# Refining a nanobody against a CBS domain-containing protein

The target was a CBS domain-containing protein from Bacillales.

Target sequence: MAVIEEVMTRSVETCSPSSSVIEVAKKMKELDVGVMPLEEGNQLVGLVTDRDIVINGLAEKETGDFKARDVMTKDPECVHPDTDINEAFNLMSEKQIRRLPVVDQNNQLAGIVSIGDLAVKLNENRESGDALDQISRPAKPEK

Starting nanobody, numbered sequentially along the chain: EVQLVESGGGVVQPGGSLRLSCVASRITPGGPRNAWYRQTPGNQRDWLATIMRSGRVFYADSVKGRFTVSRDNAKNTVYLQMNSLRPEDTALYYCRDRRRGYWGQGTLVTVSS

A model of the two together, with the target as the first chain:
């Protein structure tokens, strides 16, 4: 069983729930991501998506002067480093989540995983299973 | 800390049914959120199903249509109903707390004639 720890990104940029949504949006743009984990006191406290900022922020509020906590998802979906990648993939596919926080047993952020990274790993596992017919031959060094 | 206790394992003939239970030691606000896994000797644990806070359940393809997860929030319990059991379903079955990732001790299911 392949686990999330094998595919997760450990170096994760986060924001404080007290960050302005402008700061969050700038980090999203810089990192080319649509989701930002929010940490407080070394704990994952929420997630903000670009959709949250638009739909729950700009569409409902008169100004852009609101904080990440005002639009964040509390108690977000998350996985653990030893979660099965099939479980994580099914969760992310069903909820249309592209990135998912990975937390340890103390609710501290251990990493983040993308559905793309899971898809690649799942294909590698399928190809390794299919390679039973190829097991006698690694790719020969060419010559 | 949450302790999980699985029960309901046993010996059953092919085509038979069993219901496993997973009881958590502490009440979970909003209901228990568990995954079911199983393991055969010498192999990795295989994911079977996960129940979400909402009550929605996702199943691995290998058990979809045969296994059903339910829960009883008042008893802080998650159930795994296993129908149409096959010899390859013989394994040690674990529940796992989704929030913190704790494992139970496991309950043995043997499917043999």

Every structure here was modelled, and every outcome was predicted from those models rather than measured.

## Variant 1

Changing the binder's Arg99 to Thr and Arg100 to His, both in CDR3, gave a poorer predicted binder. The backbone of Arg99 had hydrogen-bonded to target His80, while Arg100 had only grazed the surface. The variant could not be placed reliably, so the cause was unclear. The starting nanobody remained the working design.

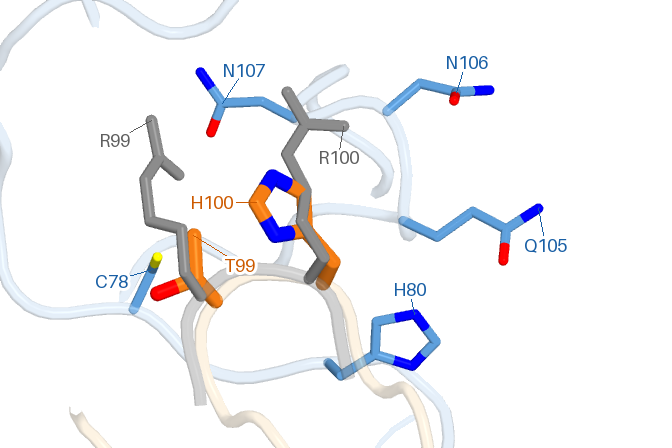
Arg99 to Thr and Arg100 to His, with old side chains gray, new ones orange, and target residues including His80 and Gln105 blue. These views use one predicted model apiece and draw its polar contacts as dashes; the text goes by what most predictions agree on, which may be fewer bonds.

## Variant 2

With Arg33 to Thr in CDR1 and Arg98 to Ser in CDR3, the binder ranked better. The arginines gave up salt bridges to target Asp75 and Glu77, respectively, and Thr33 found no steady partner. Ser98 kept the backbone hydrogen bond to target His80 and added a bond to target Glu87. A short hydroxyl side chain may have fitted here better than a long, charged one. Both changes were carried forward.

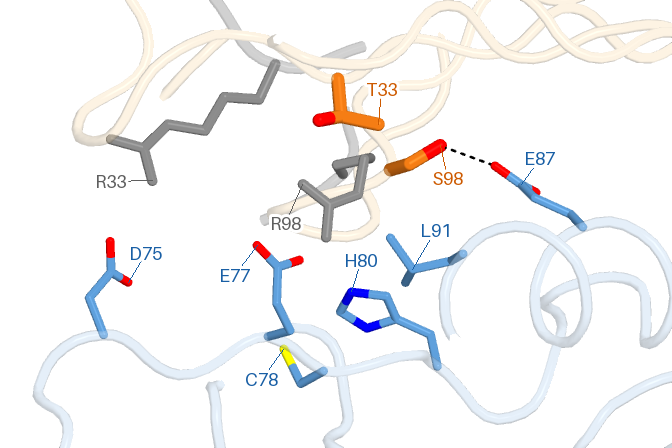
Arg98 to Ser and Arg33 to Thr, with target Asp75, Glu77, His80 and Glu87.

## Variant 3

Three CDR2 changes, Ser54 to Asp, Arg56 to Ser and Phe58 to Thr, produced a better predicted binder. Asp54 gained a salt bridge to Lys95 on a target helix. Ser56 lost arginine's bridge to neighboring target Glu94, and Thr58 rested against target Asn90 without phenylalanine's reach to Glu94. The new charge pair may have outweighed those losses, though it was not tested alone. All three entered the working design.

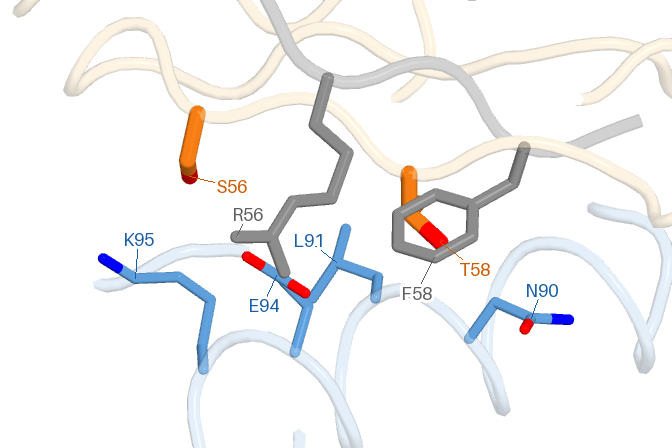
Phe58 to Thr and Arg56 to Ser, with target Asn90, Glu94 and Lys95.

## Variant 4

Arg53 to Ser in CDR2 and Tyr102 to Trp in CDR3 left the ranking about level. Ser53 hydrogen-bonded to target Glu77 but lost arginine's salt bridge and other contacts with target Asp75, suggesting that these were dispensable. Trp102 lost tyrosine's faint contact with target Gln105. Neither change was kept.

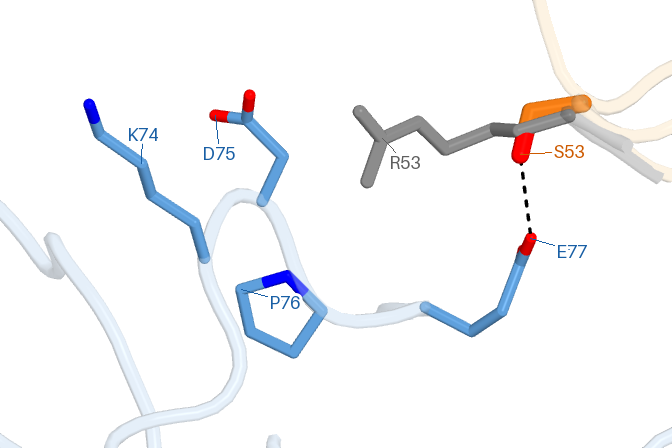
Arg53 to Ser, with target Asp75, Pro76 and Glu77.

## Variant 5

The binder carrying Arg53 to Asp and Arg96 to Leu ranked far worse and was discarded. Modelling found no dependable arrangement for it. Asp53 would have faced target Asp75 and Glu77, plausibly causing a repulsion that neutral serine had avoided. In CDR3, a leucine side chain could not have replaced Arg96's hydrogen bond to target Thr83.

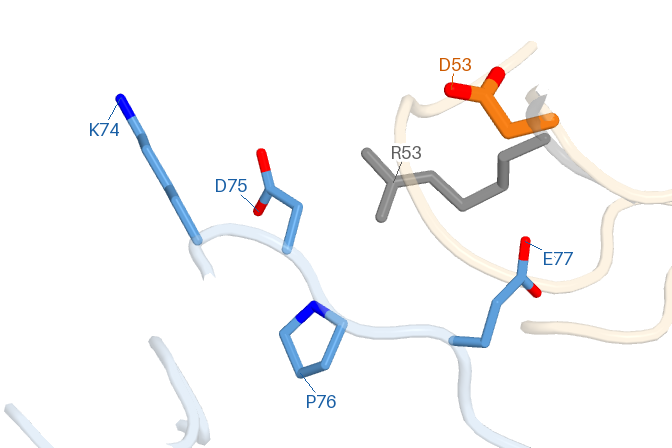
Arg53 to Asp laid onto the earlier design's pose, with target Asp75 and Glu77.

## Variant 6

Combining Thr33 to Arg, Asp54 to Met and Arg100 to Glu made a much poorer predicted binder, which was set aside. In the working design, Thr33 by now hydrogen-bonded to target Glu77, Asp54 paired with target Lys95, and Arg100 made only glancing contact. Uncharged methionine could not preserve that salt bridge, but the variant's placement was too uncertain to reveal new contacts.

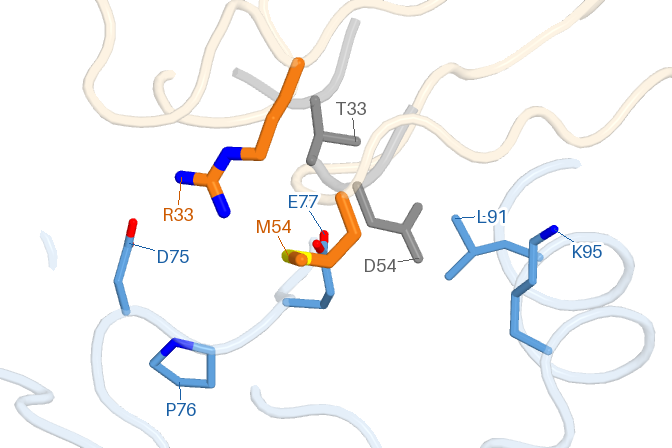
Thr33 to Arg and Asp54 to Met, with target Asp75, Glu77 and Lys95.

## Variant 7

Pro32 to Ser in CDR1 and Val57 to Thr in CDR2 together ranked better. Binder position 32 had no steady contact before or after, position 57 still only brushed target Glu94, and binder Arg96 lost its packing against target Thr83. The contacts did not explain the gain. Both changes joined the working design.

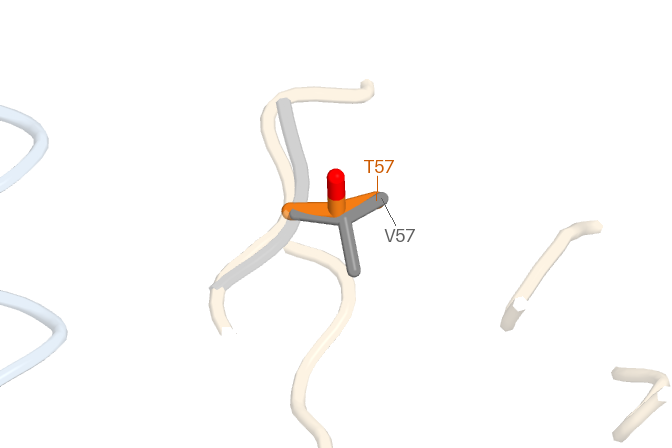
Val57 to Thr, with no target residue near enough to be drawn.

## Variant 8

After Arg99 to His and Arg100 to Ile, the binder ranked far worse. Arg99 had lain against target Cys78 and hydrogen-bonded to target Asn107. His99 kept that bond but shifted its packing to target Val103 and Asn107, while Ile100 remained peripheral. Elsewhere, hydrogen bonds from binder Thr50 to target Glu87, and from binder Arg96 and Ser98 to target Thr83, disappeared, suggesting a wider disturbance. The changes were dropped.

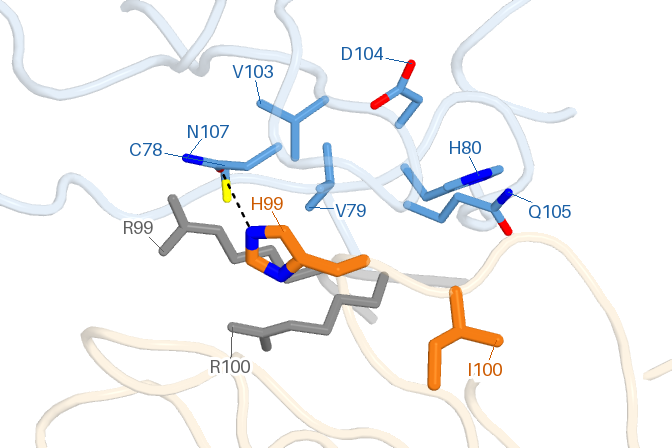
Arg99 to His and Arg100 to Ile, with target Cys78, His80, Val103 and Asn107.

## Variant 9

Met52 to Thr, Arg53 to Asn and Ser98 to Arg yielded a far poorer predicted binder and were not retained. No trustworthy complex emerged. Binder Met52 had spread across target Glu77, Leu91, Glu94 and Lys95, a span threonine probably could not cover. Arg98 may also have disrupted serine's hydrogen bonds to target His80, Thr83 and Glu87.

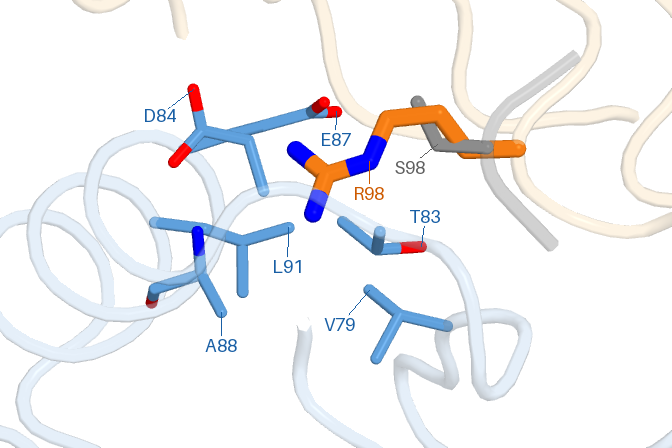
Ser98 to Arg laid onto the earlier design's pose, with target Val79, Thr83 and Glu87.

## Variant 10

The pairing of Thr33 to Pro with Arg99 to Tyr ranked far worse. Proline, which has no hydrogen-bond donor, lost the bond to target Glu77. Tyr99 bonded to that glutamate instead, and binder Arg100 took over target Asn107, but the backbone bond between binder Ser98 and target His80 vanished. The new contacts apparently did not compensate, and the working design stood.

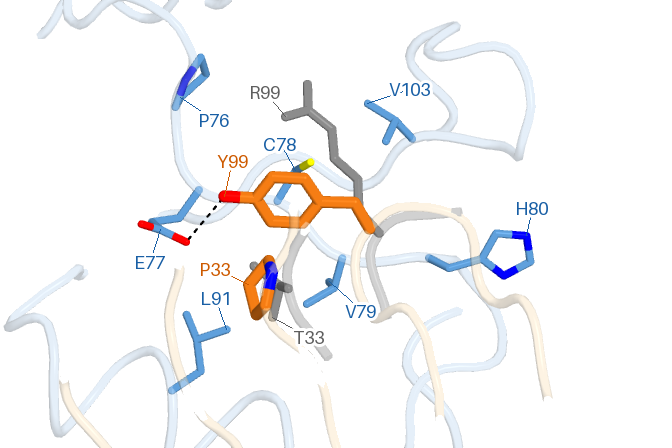
Arg99 to Tyr and Thr33 to Pro, with target Glu77, Cys78 and His80.

## Variant 11

With Thr50 to Tyr, Ser56 to Thr and Arg100 to His, the nanobody became a much poorer predicted binder. In CDR2, Tyr50 traded a hydrogen bond to target Glu87 for packing and bonded to target Glu77, which binder Thr33 released. Thr56 gained packing against target Glu94 and Lys95, and His100 stayed marginal. The bulky tyrosine may have upset the polar network. None of the changes was kept.

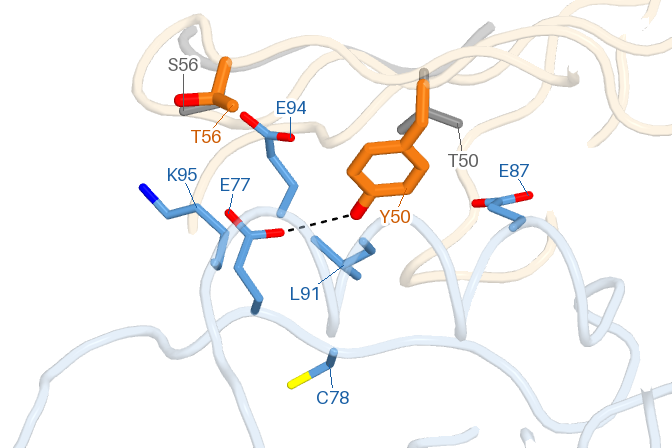
Thr50 to Tyr and Ser56 to Thr, with target Glu77, Glu87, Glu94 and Lys95.

## Variant 12

Ser56 to Asp with Arg96 to His ranked worse and was rejected. Where serine had made little contact, Asp56 formed a salt bridge to target Lys95 but also approached target Glu94, so repulsion may have offset attraction. At binder position 96, the hydrogen bond moved from target Thr83 to Asp82.

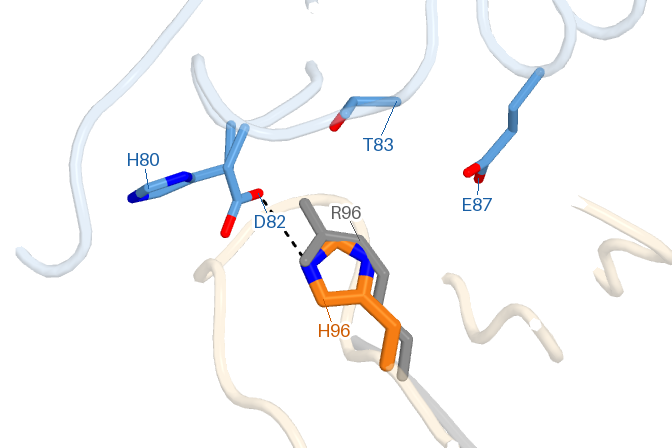
Arg96 to His, with target His80, Asp82 and Thr83.

## Variant 13

Changing Thr58 to Ser and Gly101 to Arg gave a far poorer predicted binder. Local contacts offered little explanation, since Ser58 still met target Asn90 and Arg101 gained packing against target His80. The cost may have arisen elsewhere, as binder Thr50 and Arg96 lost their hydrogen bonds to the target. The working design was unchanged.

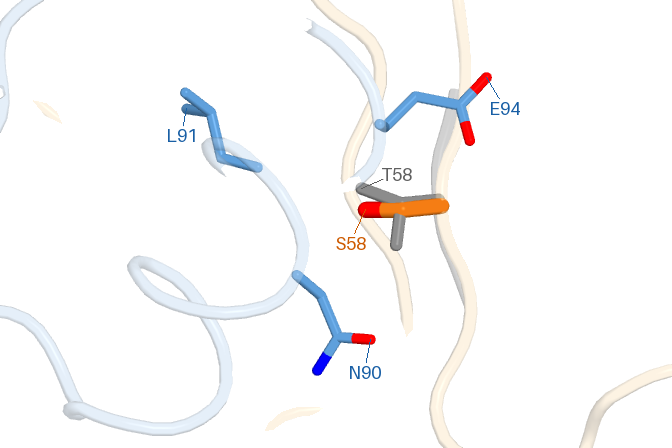
Thr58 to Ser, with target Asn90, Leu91 and Glu94.

## Variant 14

The variant with Thr50 to Ala and Ser98 to Arg ranked far worse and went no further. Its position on the target was unresolved. Both original residues had hydrogen-bonded to target Glu87, so removing their hydroxyls together plausibly weakened that anchor.

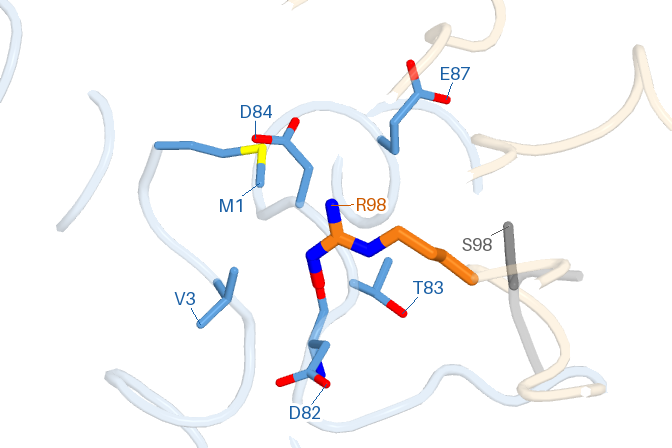
Ser98 to Arg, with target Asp82, Thr83, Asp84 and Glu87.

## Variant 15

Ser98 to Gly and Tyr102 to Trp made a poorer predicted binder and were left behind. Gly98 lost serine's bond to target Glu87 and even the backbone bonds to target His80 and Thr83, perhaps because glycine loosened the loop. Trp102 lost the packing against target Gln105, but its apparent tolerance in variant 4 made glycine the likelier cause.

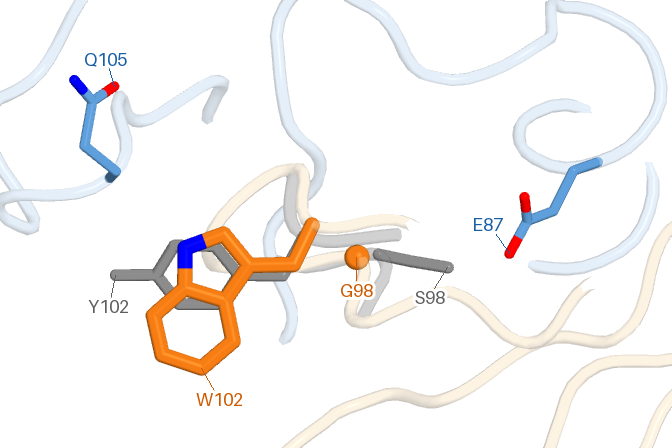
Ser98 to Gly and Tyr102 to Trp, with target Glu87 and Gln105.

## Variant 16

Following Met52 to Leu and Arg99 to Tyr, the binder ranked far worse. Leu52 still met target Leu91 and Lys95 but no longer Glu77 or Glu94, possibly because it lacked methionine's flexible reach. Tyr99 stayed against target Cys78 without arginine's hydrogen bond to target Asn107. Neither was adopted.

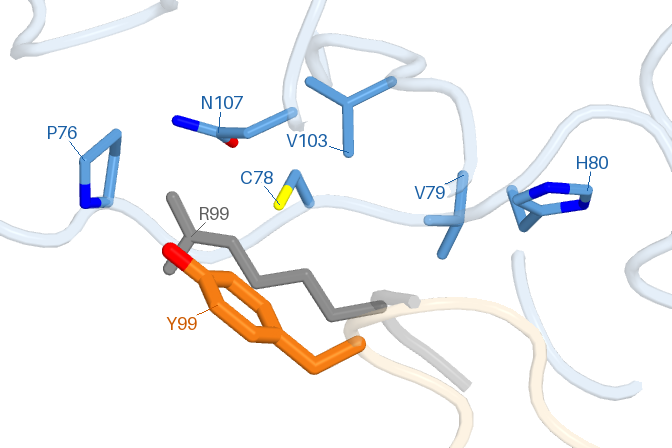
Arg99 to Tyr, with target Cys78, Val103 and Asn107.

## Variant 17

Thr33 to Val, Tyr59 to Arg and Ser98 to Phe resulted in a much poorer predicted binder, which was discarded. It had no convincing binding geometry. Val33 and Phe98 lacked hydroxyls to bond with target Glu77 and Glu87, a plausible cost. Binder Tyr59 had only skimmed target Asn90.

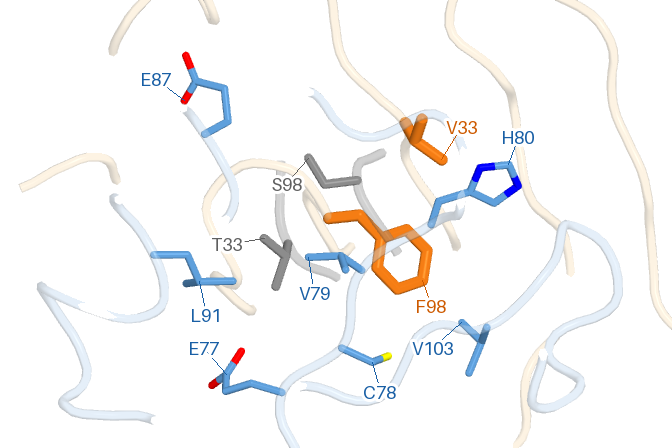
Ser98 to Phe and Thr33 to Val, with target Glu77, His80 and Glu87.

## Variant 18

Together, Met52 to Phe, Ser56 to Arg and Ser98 to Thr ranked far worse and were not carried forward. Phe52 lost contact with target Glu77, and Arg56 paired with target Glu94 while sitting near the like-charged Lys95. Thr98 kept the bond to target Glu87 but lost the backbone bonds to target His80 and Thr83, hinting that even an extra methyl group could displace the loop.

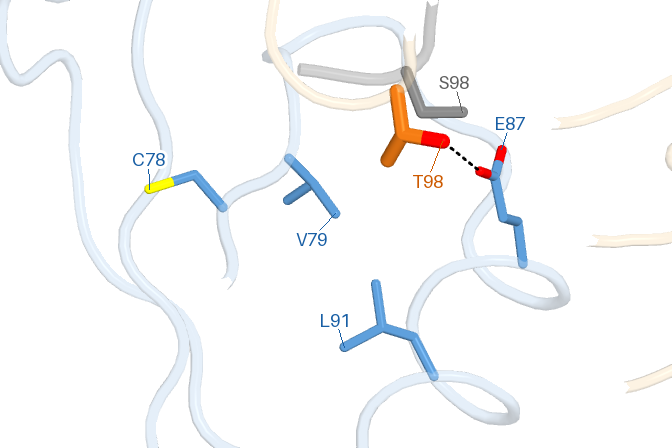
Ser98 to Thr, with target Val79, Glu87 and Leu91.

## The final design and what the target favored

Variant 7 was the best overall and ranked far better than the starting nanobody. It carried Pro32 to Ser, Arg33 to Thr, Ser54 to Asp, Arg56 to Ser, Val57 to Thr, Phe58 to Thr and Arg98 to Ser, and its interface was predicted with confidence.

Final sequence: EVQLVESGGGVVQPGGSLRLSCVASRITPGGSTNAWYRQTPGNQRDWLATIMRDGSTTYADSVKGRFTVSRDNAKNTVYLQMNSLRPEDTALYYCRDSRRGYWGQGTLVTVSS

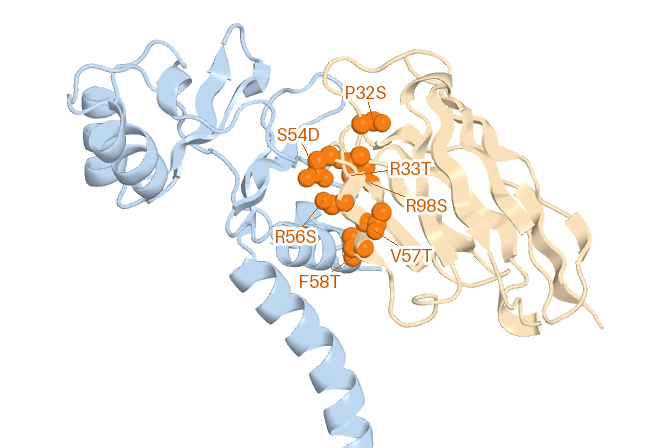
The final complex, with the target pale blue, the binder pale orange, and side chains that differ from the start as orange spheres.

Because changes always came in groups, preferences at single positions were inferences. The predictions favored small hydroxyl side chains facing the target's glutamates: Thr33 for Glu77, and Thr50 and Ser98 for Glu87. Serine at 98 also let the binder's backbone bond to target His80 and Thr83, and every variant replacing it ranked worse.

Along the target helix, the predictions favored flexible Met52 over Leu91, acidic Asp54 opposite Lys95, and a small neutral residue at binder position 56. The framework aromatics Tyr37 and Trp47, never varied, packed around target Glu87. In CDR3, the long donors Arg96 and Arg99 were preferred for reaching target Thr83 and Asn107.

The predictions disfavored bulk at binder positions 50 and 98, glycine at 98, and acid at 53, where arginine or serine appeared acceptable. Although this target surface was rich in acidic residues, well-placed hydrogen bonds seemed to matter more than extra positive charge.